An exposed strand edge poses a double chemical problem: its backbone offers hydrogen bonds that a binder must win from water, and the nonpolar side chains beside it need a fitting cover. This site on the aspartate carbamoyltransferase regulatory chain of Clostridium acetobutylicum has such a strand next to a helix. Every structure and binding outcome here is computed rather than measured.

Target sequence: MLTINSIKNGIVIDHIKAGHGIKIYNYLKLGEAEFPTALIMNAISKKNKAKDIIKIENVMDLDLAVLGFLDPNITVNIIEDEKIRQKIQLKLPSEVNNIIKCSNPRCVTSVESYIPHKFKLVDEEKGEYKCEYCDEIYKGAKALEI

Starting minibinder, 90 residues: SNKKVLEKFLEKLAKYLDKNPKEYGVTLVIIKGIDKDGKPYYRVGVNDGGKYKYYDDKDDAQKFLEKQMKKNPENKEVIQIMLDFVKKLQ

Predicted starting complex, target first:
């Protein structure tokens, strides 16, 4: 019998909405990573609210914009020497590049593959982004559709 | 390979949880470790008594998950997915 130990150096992705952790784990390709990871699903808090948790050992850096786009309620804890060195509350990023593909077939980014897909946040509460080229609205930010 | 077994397990589990978001009453644990030779290994477990428990030994892991399935019959489907994964690991 083994139990999960606290990490000495790494990152704890905490307060993941229950059910989202496995999608984030797969998006980050942690199953292929060369470092230890743990995915904890449906962890029950003191308030009887379920959450998911990802622990990553020996990595001190993540793309926080991508994580915030996937689940803006996440708290990222950077652990050094078994201590929380930084606690970061995520939010929806103000802009994203090549994360959302524009669905408008008339958009220049749909016709010319070398042009990056650029979107800006236009409604934080709804998680809605607007294409910078054709003004097409993307509504899937909070649904983990990536 | 165990990598392919893991990928299929994660896909099946994700689909099950999408359709049953509030029906599993146990904490599920998936561990990816790195052994002394730098080779990855995979384990699964559940919360038992406030601790996240898993086993390196395949037979012990199977016995544990079978006991958890009897203990938590309402969660037998998700525990069965985990048990099927353990049985396919090499």
């Amino acid at each position: 019998m083994l139990t999960i130990n606290s990490i000495k150096n790494g990152i704890v992705i905490d307060h993941i909405k229950a059910g989202h952790g496995i999608k984030i784990y797969n998006y980050l390709k942690l199953g292929e990573a060369e470092f230890p990871t743990a995915l904890i699903m449906n962890a029950i808090s003191k308030k009887n609210k379920a959450k998911d948790i990802i622990k990553i050992e020996n990595v001190m850096d993540l793309d926080l914009a991508v994580l915030g786009f996937l689940d803006p309620n996440i708290t990222v804890n950077i652990i050094e020497d078994e201590k929380i060195r930084q606690k970061i509350q995520l939010k929806l990023p103000s802009e994203v590049n090549n994360i959302i593909k524009c669905s408008n077939p008339r958009c220049v980014t749909s016709v010319e593959s070398y042009i990056p897909h650029k979107f800006k946040l236009v409604d934080e509460e709804k998680g809605e982004y607007k294409c910078e080229y054709c003004d097409e609205i993307y509504k899937g930010a909070k649904a983990l559709e990536i | 390979s165990n990598k392919k077994v893991l990928e299929k397990f994660l896909e099946k589990l994700a689909k099950y949880l999408d359709k049953n978001p509030k029906e599993y009453g146990v904490t599920l644990v998936i561990i990816k470790g790195i052994d002394k030779d730098g080779k990855p290994y995979y384990r699964v477990g559940v919360n038992d008594g406030g601790k996240y428990k898993y086993y390196d030994d395949k037979d012990d892991a199977q016995k544990f998950l079978e006991k958890q399935m009897k203990k938590n019959p309402e969660n037998k489907e998700v525990i069965q997915i985990m048990l099927d994964f353990v049985k396919k690991l090499q």

Each mutant is made from, and compared with, the best design so far, called the baseline.

## Position 34

Problem: Can the mutant with I to T at position 34 out-bind the baseline?

Solution: No, it is predicted to fall short. I34, in the binder's first strand, rests against target E34, F35 and P36, whereas threonine only grazes E34 and P36. A smaller, more polar side chain probably covers this patch less well.

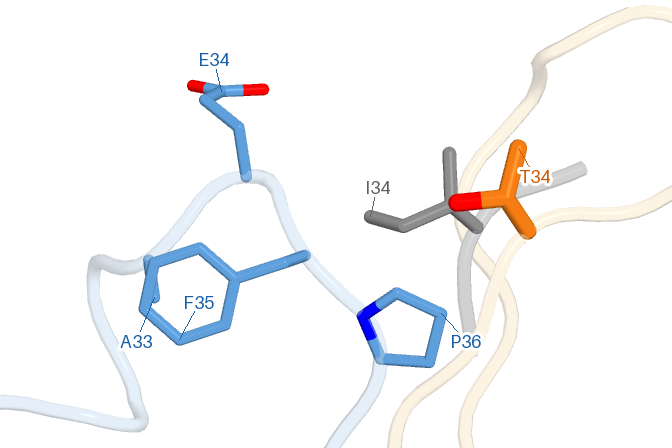
I to T at position 34, with the old side chain gray, the new one orange and target E34, F35 and P36 blue. The close-ups each come from a single predicted structure, whose polar contacts are dashed; a bond that most other predictions lack is treated as absent in the text.

## Position 52

Problem: What happens to binding with Y to L at position 52?

Solution: It likely goes up, and L52 joins the baseline. In the binder's third strand, tyrosine touches target I4 and I40, while leucine keeps only I4. A compact aliphatic group may suit this nonpolar spot, though the contacts do not explain the gain.

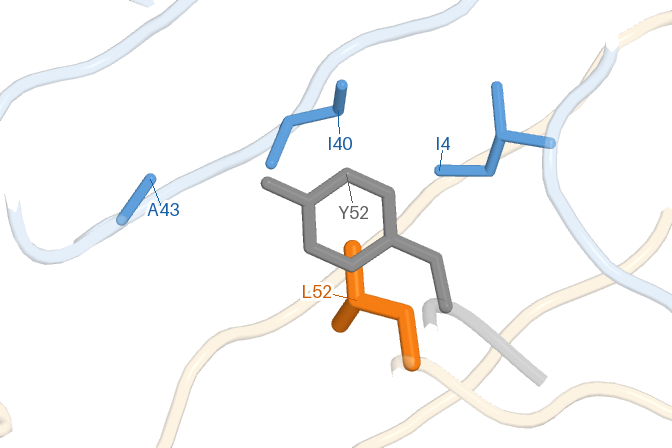
Y to L at position 52, near target I4 and I40.

## Position 27

Problem: What does T to M at position 27 do to binding?

Solution: It weakens predicted binding. The binder's first-strand T27 hydrogen-bonds to the backbone of target N42. Methionine keeps contact with target N42 and A43 and reaches I40, but this apparently cannot repay the lost bond.

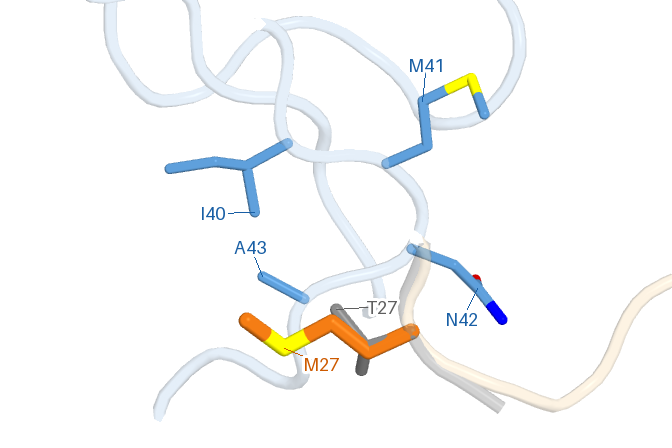
T to M at position 27, beside target I40, N42 and A43.

## Positions 27, 29 and 54

Problem: Were the binder to carry T to N at position 27, V to F at position 29 and Y to W at position 54, how would it fare?

Solution: Likely far worse than the baseline. Binder N27 still bonds to target N42 but leaves A43, and binder F29 adds target I40. In a binder loop, W54 trades backbone pairing with target L2 for a different hydrogen bond and loses target T3. No single substitution can be blamed from this mutant.

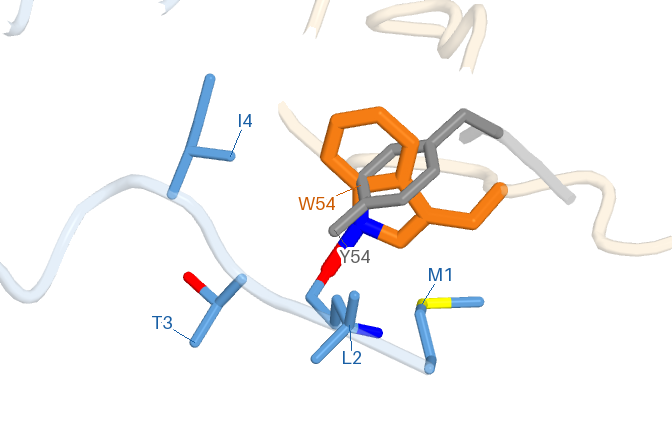
Y to W at position 54, beside target M1 through I4.

## Position 55

Problem: Can Y to K at position 55 beat the baseline?

Solution: No, the prediction is a tie. Either side chain in this binder loop touches target M1, so the aromatic ring seems dispensable.

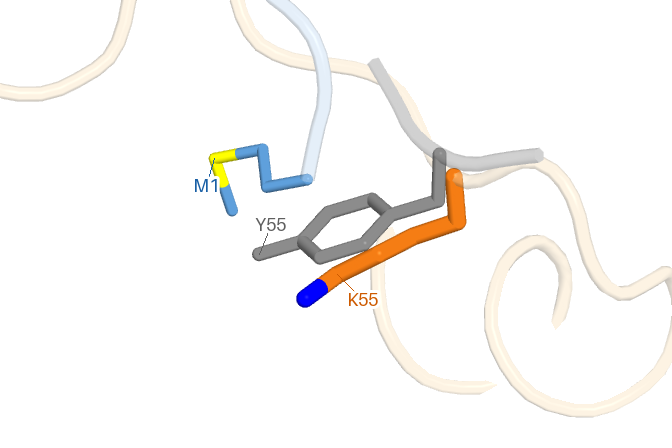
Y to K at position 55, next to target M1.

## Position 27 again

Problem: What happens to binding with T to A at position 27?

Solution: It likely drops sharply. Alanine loses the hydrogen bond to target N42 and only brushes M41, N42 and A43. Methionine also lacks the bond but keeps its packing and suffers less, suggesting that both matter.

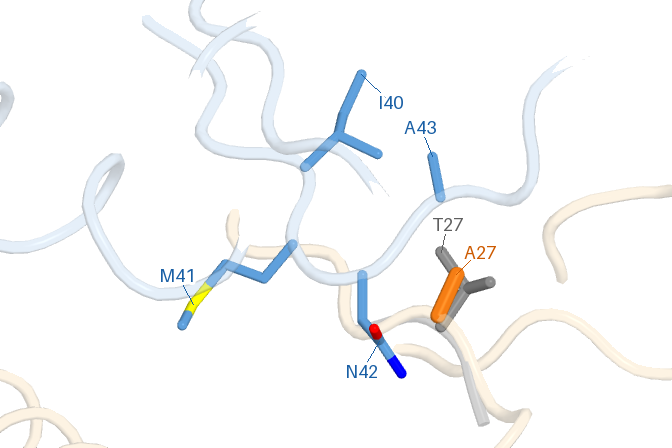
T to A at position 27, facing target M41, N42 and A43.

## Position 29

Problem: What does V to F at position 29 do to binding on its own?

Solution: Nothing notable; modelled binding holds steady. The ring keeps target I4 and adds I40 without benefit. The earlier triple mutant's loss therefore probably comes from its other substitutions or their combination.

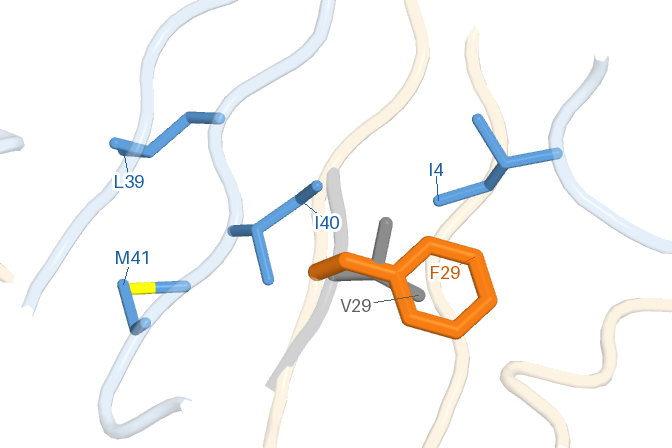
V to F at position 29, near target I4 and I40.

## Positions 30, 54 and 55

Problem: How would the binder fare with I to M at position 30, Y to H at position 54 and Y to W at position 55?

Solution: Likely on par with the baseline. Binder M30 keeps its backbone pairing with target L39 while its packing shifts from that residue to target Y25. Binder H54 gains target M1 but loses T3 and I4, and binder W55 lets go of M1. These effects may be small or may cancel.

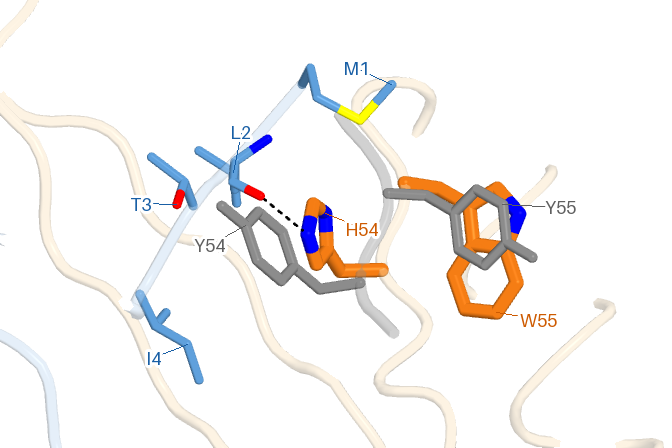
Y to H at position 54 and Y to W at position 55, by target M1 through I4.

## Position 26

Problem: Can the mutant with V to L at position 26 out-bind the baseline?

Solution: Yes, by a slight predicted margin, so L26 is carried forward. This binder loop residue bonds to target N42 through its backbone either way. Nearby binder L28 gains contact with target M41, which may reflect a small local adjustment.

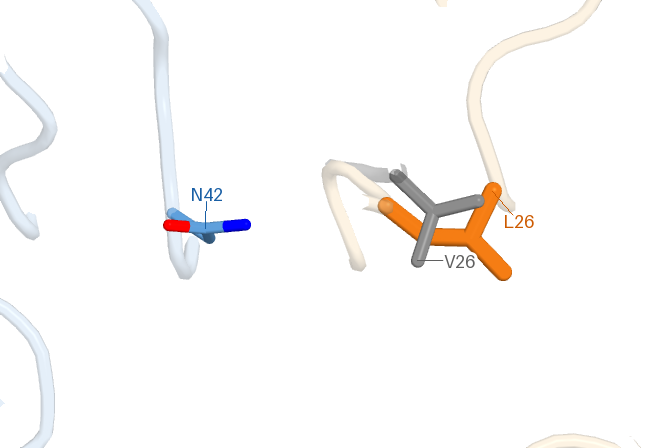
V to L at position 26, beside target N42.

## Positions 17, 28 and 30

Problem: What happens to binding with L to W at position 17, L to W at position 28 and I to Y at position 30?

Solution: It likely goes down. In the binder's first helix, W17 lies against target G19, I22 and M41, where leucine only skims the latter two. Binder W28 keeps target M41, and binder Y30 exchanges it for target Y25. Backbone pairing survives at both strand positions, but three large rings may crowd one another.

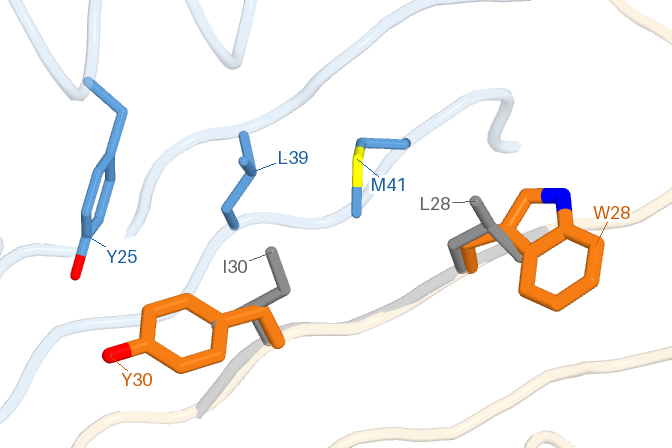
I to Y at position 30 and L to W at position 28, with target Y25, L39 and M41.

## Position 29 again

Problem: What does V to L at position 29 do to binding?

Solution: Little change is expected. Valine sits against target I4, while leucine makes only glancing contact with I4, A38, L39 and I40. The position seems to tolerate several nonpolar shapes.

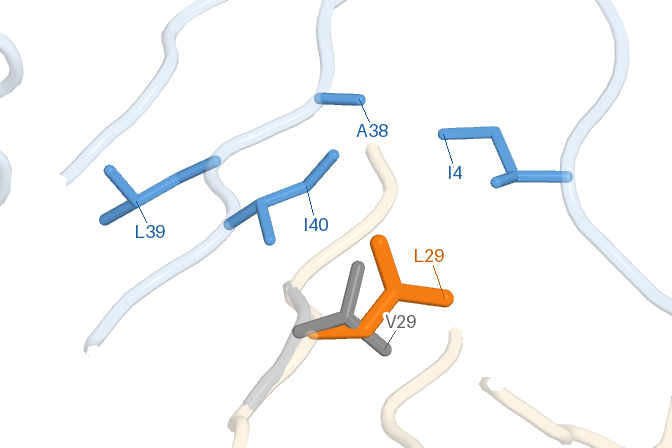
V to L at position 29, near target I4, A38, L39 and I40.

## Positions 17, 20 and 23

Problem: Were the binder to carry L to F at position 17, N to H at position 20 and E to L at position 23, how would it fare?

Solution: Likely better, and all three enter the baseline. Binder F17 replaces leucine's faint contact with packing against target G19, I22 and M41. In the following binder loop, L23 newly meets target N42, while position 20 still has no lasting contact. Added nonpolar coverage plausibly helps, but the credit cannot be divided.

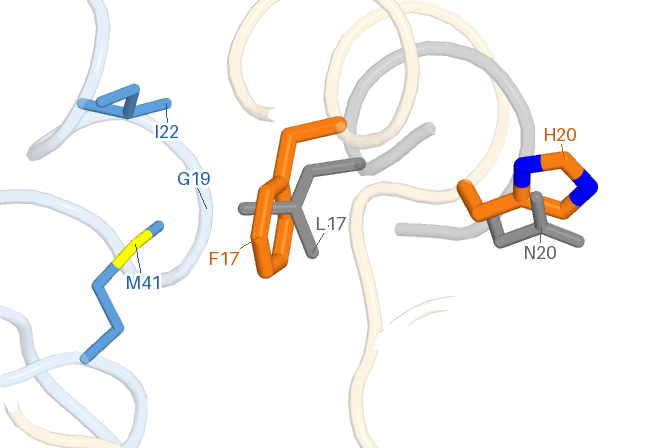
L to F at position 17 and N to H at position 20, with target G19, I22 and M41.

## Position 28

Problem: Can L to I at position 28 beat the baseline?

Solution: No, they are computed to tie. Both isomers touch target M41 and pair with its backbone, so branching appears to matter little.

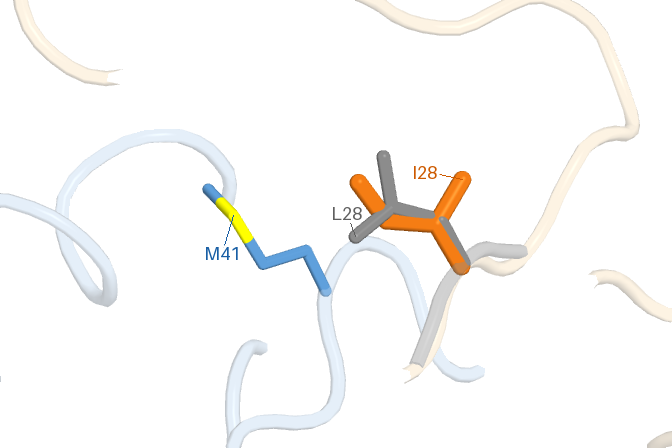
L to I at position 28, against target M41.

## Positions 28, 29 and 40

Problem: What happens to binding with L to I at position 28, V to L at position 29 and P to F at position 40?

Solution: It likely stays put. Binder I28 and L29 retain target M41 and I40, respectively. In the binder's second strand, F40 reaches target E34 and F35, unlike proline, but binder I34 loses target E34, perhaps offsetting this.

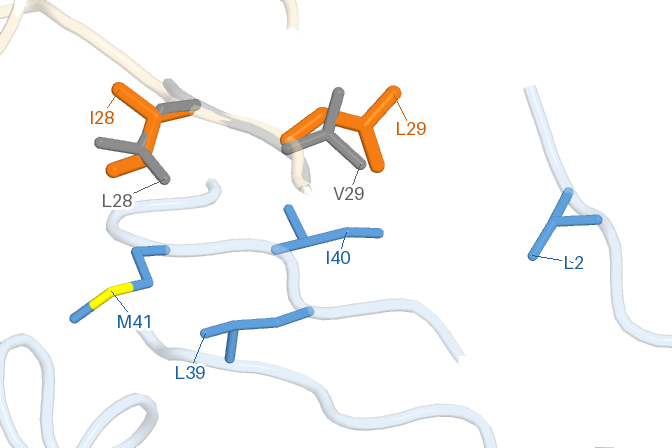
L to I at position 28 and V to L at position 29, along target L39, I40 and M41.

## Position 6

Problem: What does L to F at position 6 do to binding?

Solution: Predicted binding holds steady. From the binder's first helix, both residues lean on target G31, and the larger ring finds no new partner.

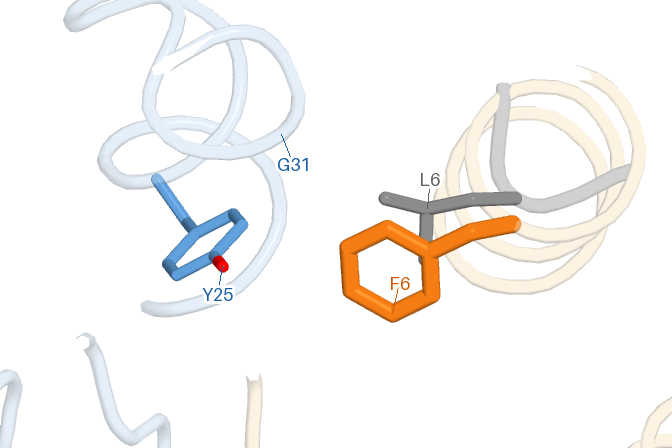
L to F at position 6, near target Y25 and G31.

## What this target wants

The best design carries L52, L26, F17, H20 and L23, and is predicted to bind far better than the start.

Final sequence: SNKKVLEKFLEKLAKYFDKHPKLYGLTLVIIKGIDKDGKPYYRVGVNDGGKLKYYDDKDDAQKFLEKQMKKNPENKEVIQIMLDFVKKLQ

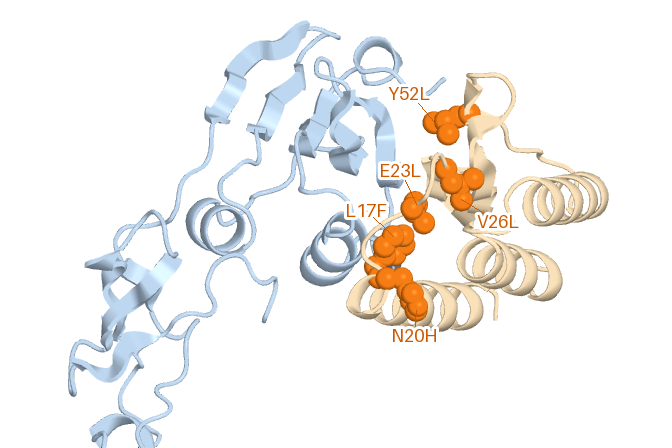
The final complex, with the target pale blue, the binder pale orange and the substituted side chains as orange spheres.

In the model, binder positions 28, 30 and 32 pair backbone to backbone with target M41, L39 and T37. The binder's helix covers target I22, and its D18 forms a salt bridge with target K23.

On the binder, the predictions favor threonine at 27 for hydrogen bonding and packing, nonpolar isoleucine at 34, and leucine at 52 and, slightly, at 26. They also favor F17, H20 and L23 as a set. Positions 6, 28, 29 and 55 tolerate the single substitutions tried.

They disfavor alanine or methionine at 27, threonine at 34, and the combinations of N27, F29 and W54 or W17, W28 and Y30. Extra contact from a larger side chain does not by itself promise a gain.